Scientist: The surface this nanobody covers on a GerMN domain-containing protein is mostly strands and neighbouring loops, with many charged side chains.

The target is: MPPPHLPTTQSAVLAIEAVAARHGRTVRAQHDIGRDQTFAGLVGPDGPGGSGGSLGELDAIPHEALLEFDGRPAVTVRLFTHDEVAVTVEGIAFDVDRDRVPGFLNAVWSDLVHVKARTFPPSTTLIVTVPGEPSHREDIGVHSLTPWLSGRIR

The starting binder is: QVQLVESGGGLVQAGGSLRLSCAASGSISNIYRQGWYRQAPGKQRELVATISSDGDIDYADSVKGRFTISRDNAKNTVYLQMNSLKPEDTAVYYCRHRYKTEDFYRSYWGQGTQVTVSS

Co-folded model of the target and the binder:
């Protein structure tokens, strides 16, 4: 199934909150998306031709959102104006294309994760398996191995 | 198998300039994005600048117009030119190389280089 198109921070926040709700997660959100909604029915914040807006109203359009979710694993999501979203899972940072974040979070909250540990050379890697997409792999620092991560070593 | 080494950090007065370099040792195939991140004390690591394999460049809003990312593929090196530095730019700067295959996304990180901007 192709990922949804999420062209704005607002659309991404709504989709992410929907996934969180399906998994019973409560979100704490910090953003000023309401200013984006003021412009939503007419012309995008950049206007026709893209990069022309530099007025005070455009300065009020949010450039980021921060979403923090309850429960385990500890998940945070930072949205910026660019297409990649910073997602942390138990403090381990992933960069995920905005359109793919809902699928990524669905995988995390469905426990489609594991930690791969190697002995020669020693390393540990958090792997998030998203069905139908390449998996996401990020190294776990020595001081970053939490009890939740330790319980998923395979 | 791949090591990223940052250099060019240091102490500089506000309004000054620094050029960070990130050299890769070893061979990295399937790189699709390279970039710079920073982490100030007590803050989360944040994106500063990225450059894709196709040359698409993105900057954090806080550095647009002051910082420039560039790449020298012959030297396997990525640069960050930092101009008009401000005290709030003080942080450890990390380079990151991201690569993907049909099966996974993965990244390599450098050890970081300290940038300190005095008022």
């Amino acid at each position: 199934m192709p990922p949804p198109h999420l062209p704005t921070t607002q659309s991404a926040v709504l989709a992410i909150e929907a996934v969180a709700a399906r998994h019973g997660r409560t979100v704490r959100a910090q953003h000023d998306i309401g200013r984006d909604q003021t412009f939503a029915g007419l012309v995008g914040p950049d206007g026709p031709g893209g990069s022309g807006g530099s007025l005070g109203e455009l300065d009020a359009i949010p450039h980021e959102a921060l979403l923090e979710f309850d429960g385990r694993p500890a998940v945070t999501v930072r949205l910026f104006t660019h297409d990649e979203v910073a997602v942390t899972v138990e403090g381990i940072a992933f960069d995920v294309d905005r359109d793919r974040v809902p699928g990524f979070l669905n995988a995390v909250w469905s426990d489609l994760v594991h930690v791969k540990a190697r002995t020669f050379p020693p390393s540990t890697t958090l792997i998030v398996t998203v069905p139908g997409e390449p998996s996401h792999r990020e190294d776990i620092g020595v001081h970053s191995l939490t009890p939740w991560l330790s319980g998923r070593i395979r | 198998q791949v090591q990223l080494v940052e250099s060019g950090g240091g102490l500089v007065q506000a309004g000054g300039s620094l050029r960070l370099s990130c050299a890769a040792s070893g061979s990295i195939s399937n790189i699709y994005r390279q970039g710079w991140y920073r982490q100030a004390p007590g803050k989360q690591r944040e994106l500063v600048a990225t450059i894709s394999s196709d040359g698409d460049i993105d900057y954090a809003d806080s550095v647009k117009g002051r910082f420039t990312i560039s790449r020298d593929n012959a030297k396997n090196t990525v640069y960050l030119q930092m101009n008009s530095l401000k005290p709030e730019d003080t942080a450890v700067y990390y380079c990151r190389h991201r690569y993907k295959t049909e099966d996974f996304y993965r990244s390599y990180w450098g050890q970081g280089t300290q940038v300190t901007v005095s008022s």

Numbering is sequential along each chain, not by an antibody scheme. How are variants compared?

Colleague: Each faces the template, the best design so far. Structures and binding outcomes alike are computed, not measured.

Scientist: What happens with aspartate 103 to leucine and tyrosine 105 to tryptophan, in the binder's CDR3 loop?

Colleague: Predicted affinity falls sharply. Originally, both positions form backbone hydrogen bonds with target Ser135, while Tyr105 also pairs with target Arg137 and rests against Pro134 and His136. The variant cannot be placed reliably, and neither substitution can be blamed alone.

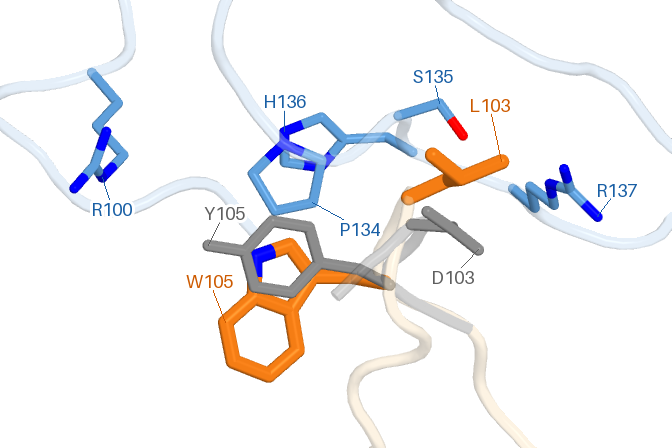
Tyrosine 105 to tryptophan and aspartate 103 to leucine on the template's pose, with old side chains gray, new ones orange and target residues, including Pro134 through Arg137, blue. Dashes in these pictures mark polar contacts in a single prediction; the text goes by what most predictions agree on, which may be fewer bonds.

Scientist: And phenylalanine 104 to tyrosine with tyrosine 105 to arginine?

Colleague: This is expected to be a much weaker binder. No dependable pose emerges. Arginine may replace the Tyr105 ring poorly, though altering Phe104, which lies against target Arg137, could also matter.

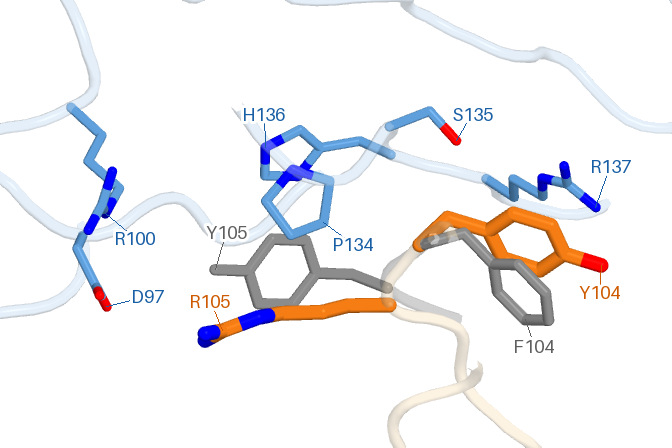
Tyrosine 105 to arginine and phenylalanine 104 to tyrosine, overlaid near target Pro134 through Arg137.

Scientist: What about arginine 98 to threonine with phenylalanine 104 to leucine, also in CDR3?

Colleague: Predicted affinity rises greatly, making this the template. Thr98 gives up a salt bridge to target Glu84 but hydrogen-bonds to Asp95, and Leu104 touches target Ser135 as well as Arg137. Binder Tyr32 gains hydrogen bonds to target Asp97. Smaller side chains may let the loops settle closer.

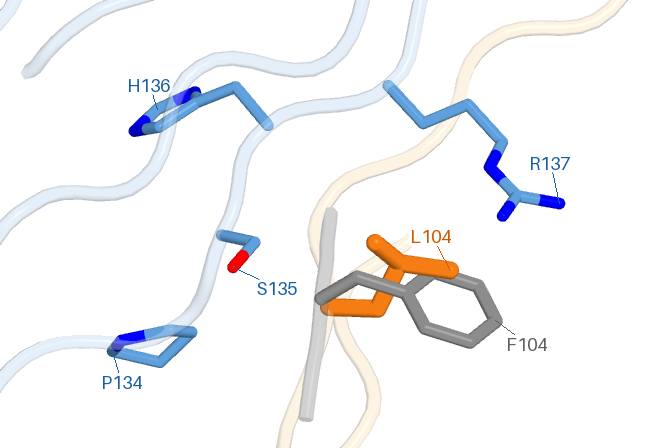
Phenylalanine 104 to leucine beside target Ser135 and Arg137.

Scientist: Tyrosine 105 to asparagine, alone?

Colleague: That is predicted to weaken binding severely, leaving no reliable pose. Asparagine could offer the same backbone hydrogen bonds, so the ring's packing against target Pro134 and His136 probably matters.

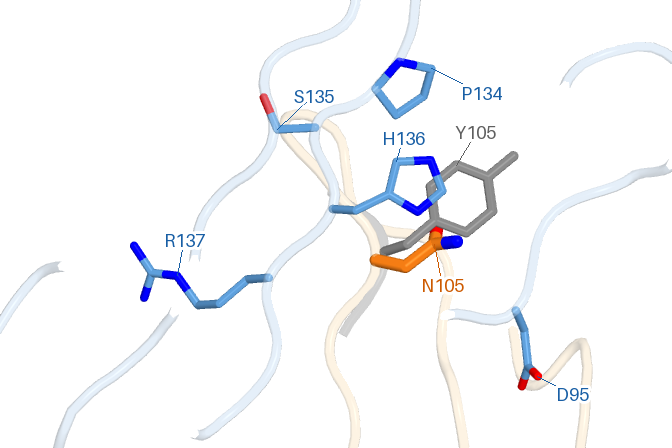
Tyrosine 105 to asparagine, overlaid near target Pro134 and His136.

Scientist: In CDR1, what does tyrosine 32 to phenylalanine do?

Colleague: It is predicted to strengthen binding, and is carried forward. The hydrogen bonds to target Asp97 go, but the ring now contacts Glu84 and Val96 besides Asp95 and Asp97. Broader packing apparently outweighs the hydroxyl, even among acidic residues.

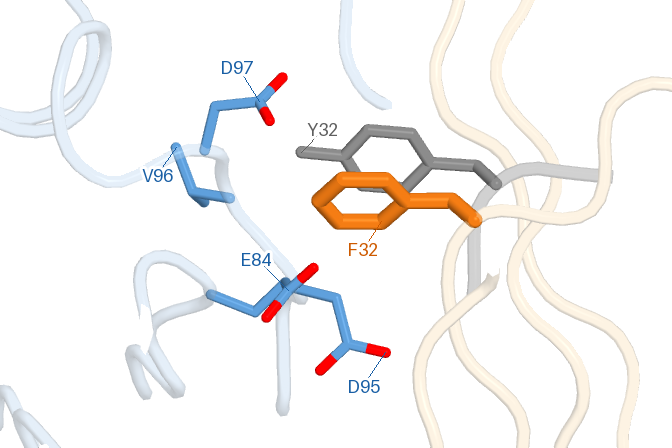
Tyrosine 32 to phenylalanine among target Glu84, Asp95, Val96 and Asp97.

Scientist: Aspartate 58 to leucine in CDR2, with glutamate 102 to tryptophan in CDR3?

Colleague: Predicted affinity falls steeply. Position 58 moves from target Phe80 to Glu84, while 102 still only grazes target Pro134. The binder shifts, losing packing against target Asp95, Val96 and Arg137, which may explain the cost.

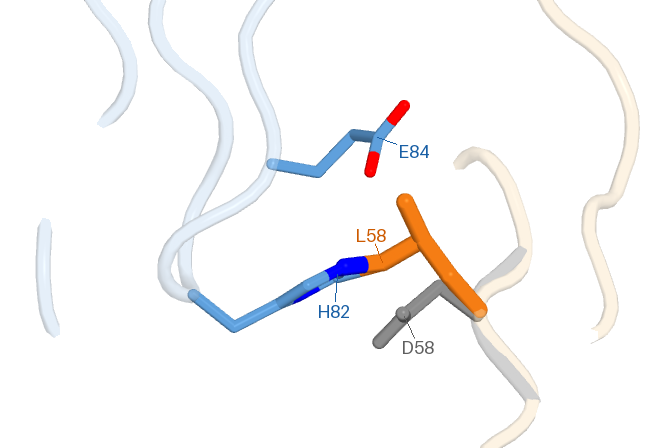
Aspartate 58 to leucine near target His82 and Glu84, with the old binder laid onto the new pose.

Scientist: Suppose we revert leucine 104 to phenylalanine?

Colleague: A weaker binder is expected. The ring keeps target Arg137 but loses Ser135, and binder Lys100 loses its salt bridge to target Asp97. Leucine itself therefore seems useful, perhaps fitting this strand more closely.

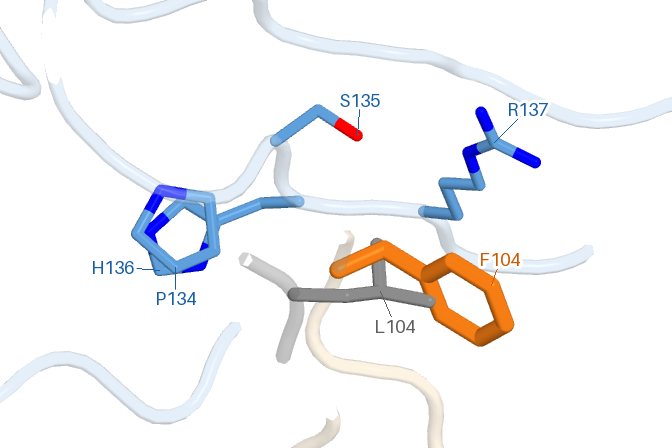
Leucine 104 to phenylalanine beside target Ser135 and Arg137.

Scientist: Serine 52 to glycine in CDR2, with tyrosine 105 to leucine?

Colleague: The pair is predicted to weaken binding greatly, and the pose becomes uncertain. In the template, Ser52 touches target Glu84, and Tyr105 now also reaches target Arg100 and hydrogen-bonds to Asp97. Glycine has no side chain and leucine no ring or hydroxyl, so either could be responsible.

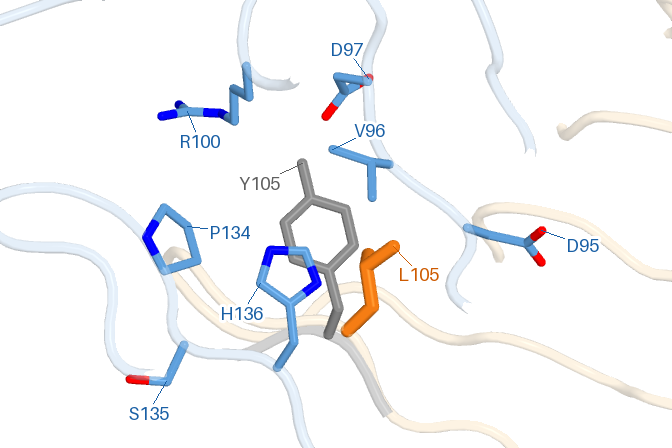
Tyrosine 105 to leucine, overlaid near target Asp97, Arg100 and His136.

Scientist: How about phenylalanine 32 to leucine with isoleucine 57 to tryptophan?

Colleague: Predicted affinity falls a long way. In CDR2, Trp57 gains a backbone hydrogen bond to target His82, but Leu32 holds no lasting contact, and binder Arg96 and Lys100 lose salt bridges to target Asp95 and Asp97. Leucine may not span the patch the ring covers.

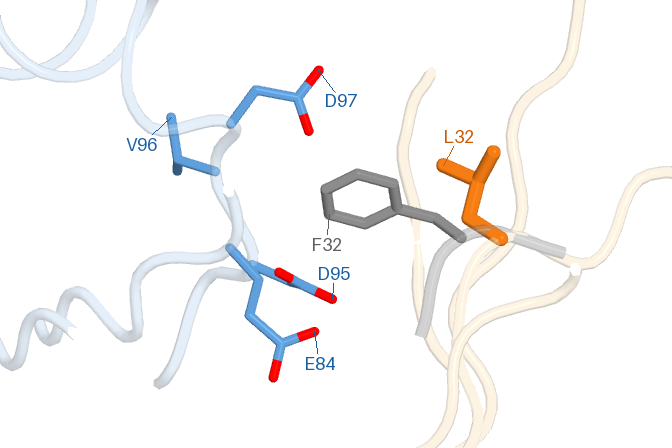
Phenylalanine 32 to leucine near target Glu84 and Asp95 through Asp97.

Scientist: And isoleucine 57 to leucine with arginine 106 to tyrosine?

Colleague: This is expected to be a stronger binder, and becomes the template. The contacts don't clearly explain why. Position 57 still just brushes target His82, and Tyr106 trades a salt bridge with target Asp139 for glancing contact with Arg137 and Glu138. A possible repulsion between binder Lys100 and target Arg100 does disappear.

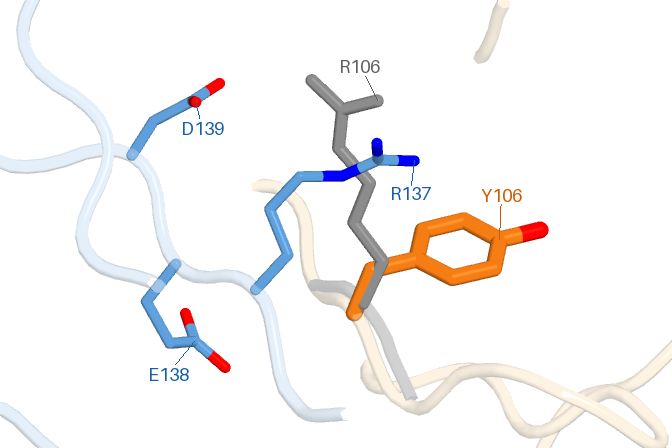
Arginine 106 to tyrosine beside target Arg137, Glu138 and Asp139.

Scientist: What comes of arginine 33 to histidine, in CDR1?

Colleague: Predicted affinity falls heavily, with no convincing pose. Arg33 lies against target Glu84 and forms a salt bridge with Asp95. Histidine, shorter and mostly neutral, probably cannot serve that acidic patch.

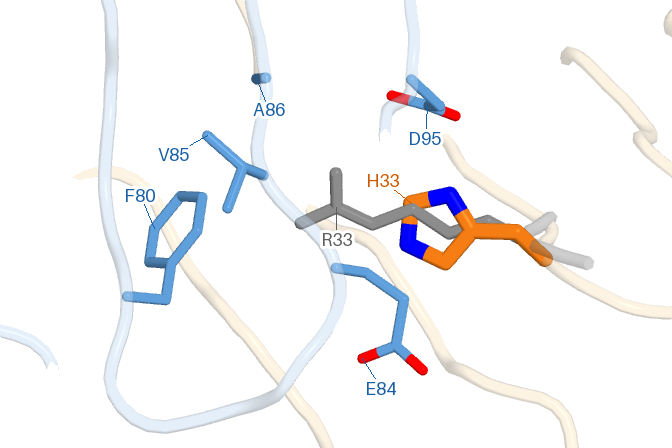
Arginine 33 to histidine, overlaid near target Glu84 and Asp95.

Scientist: And tyrosine 105 to asparagine on the current template?

Colleague: Again a far weaker binder is expected, and its placement is unreliable. A small amide presumably cannot fill the space between target Asp97, Arg100, Pro134 and His136.

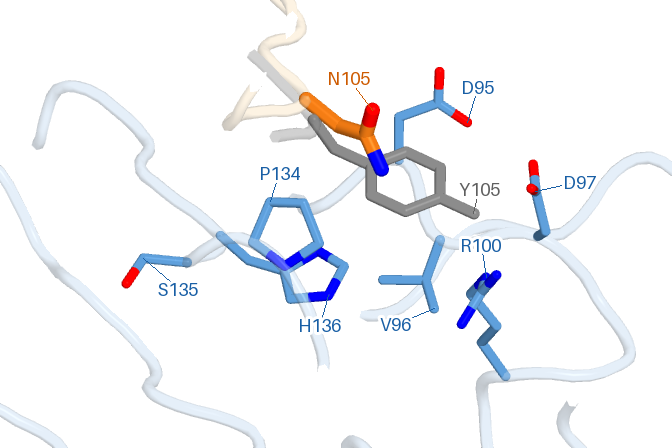
Tyrosine 105 to asparagine among target Asp97, Arg100, Pro134 and His136.

Scientist: Leucine 104 to glutamate?

Colleague: Predicted affinity is essentially unchanged, so leucine stays. A salt bridge to target Arg137 replaces packing along Ser135, His136 and Arg137, apparently an even trade.

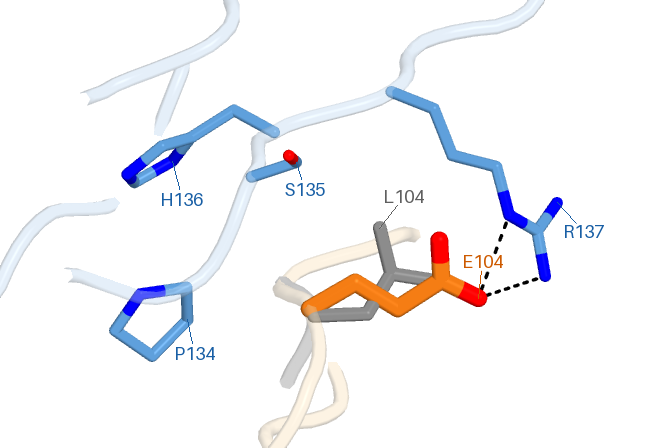
Leucine 104 to glutamate beside target Ser135 through Arg137.

Scientist: Phenylalanine 32 to histidine, together with aspartate 58 to serine?

Colleague: They are predicted to weaken binding substantially. His32 only skims target Asp95 and Asp97. Ser58 touches target His82 but lacks aspartate's hydrogen bond to it and its contact with Phe80. New salt bridges from binder Arg33 seemingly cannot compensate.

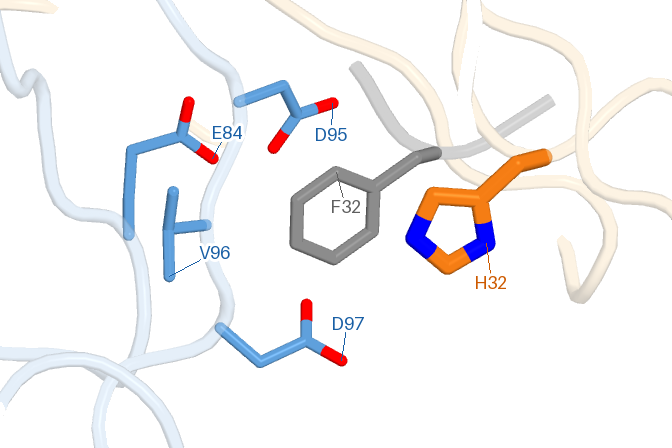
Phenylalanine 32 to histidine near target Glu84 and Asp95 through Asp97.

Scientist: What about arginine 33 to phenylalanine?

Colleague: Predicted affinity falls drastically, and no trustworthy pose remains. As with histidine, a ring seems no replacement for a long, positive side chain reaching target Asp95.

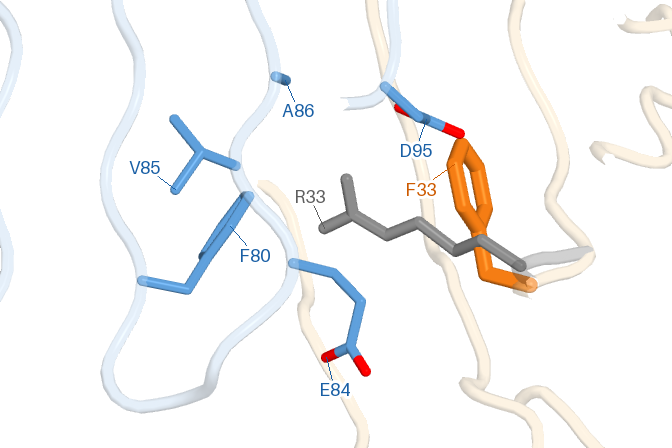
Arginine 33 to phenylalanine, overlaid near target Glu84 and Asp95.

Scientist: Aspartate 56 to tyrosine in CDR2, with arginine 96 to leucine in CDR3?

Colleague: That variant is expected to be a much weaker binder, without a settled pose. Arg96 bridges target Asp95 and Glu138 and hydrogen-bonds to the backbone of Ala93. Losing those links is a plausible cause, but extra bulk at 56, against target His82, may contribute.

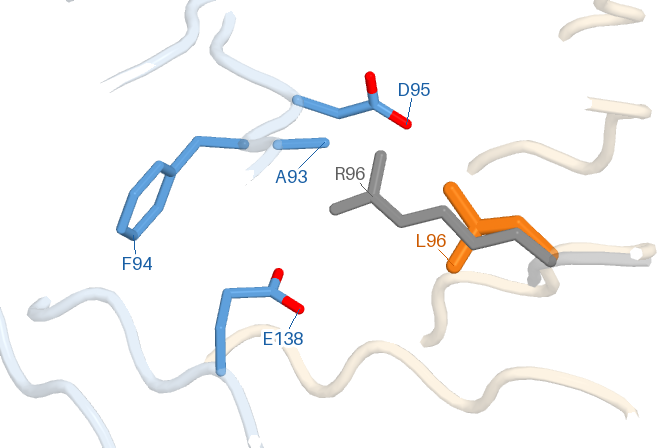
Arginine 96 to leucine, overlaid near target Ala93, Asp95 and Glu138.

Scientist: And aspartate 58 to threonine?

Colleague: Predicted affinity holds about level, and the template stays. Threonine keeps contact with target Phe80 and removes a negative charge near Glu84, but loses the hydrogen bond to His82. Those effects may cancel.

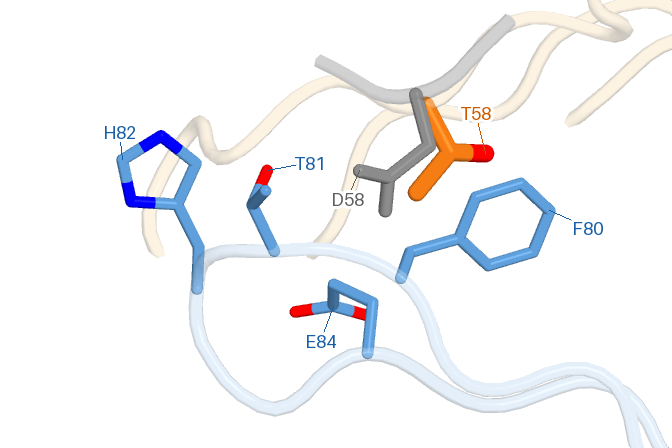
Aspartate 58 to threonine near target Phe80, His82 and Glu84.

Scientist: Which design is best overall?

Colleague: The one combining tyrosine 32 to phenylalanine, isoleucine 57 to leucine, arginine 98 to threonine, phenylalanine 104 to leucine and arginine 106 to tyrosine. Its interface is confidently modelled, and its predicted affinity is far above the starting binder's.

Its sequence is: QVQLVESGGGLVQAGGSLRLSCAASGSISNIFRQGWYRQAPGKQRELVATISSDGDLDYADSVKGRFTISRDNAKNTVYLQMNSLKPEDTAVYYCRHTYKTEDLYYSYWGQGTQVTVSS

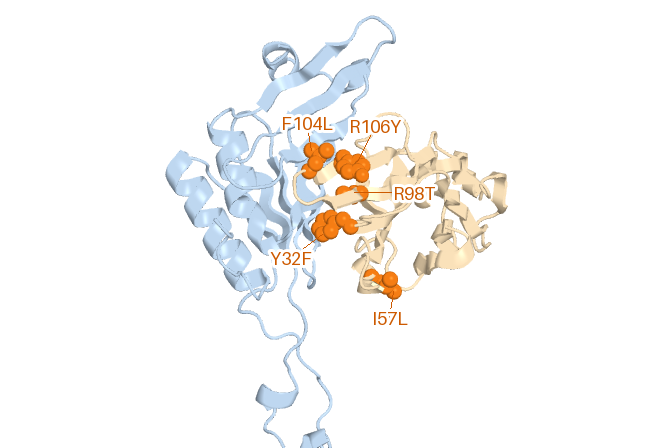
The whole final complex, with the target pale blue, the binder pale orange and substituted side chains as orange spheres.

Scientist: So what does this target want from a binder?

Colleague: The predictions favor two well-seated binder rings: Phe32 across target Glu84 and Asp95 through Asp97, and Tyr105 against target Arg100, Pro134 and His136, with the CDR3 backbone paired to target Ser135 and Arg137. They favor positive charge facing target Asp95, from binder Arg33 and probably Arg96.

Binder position 104 suits leucine or glutamate better than phenylalanine, and 58 accepts aspartate or threonine. Thr98, Leu57 and Tyr106 accompany predicted gains, though none is tested alone. The substitutions to avoid are those replacing Tyr105 or removing Arg33's charge, and probably those shrinking Phe32 or neutralizing Arg96.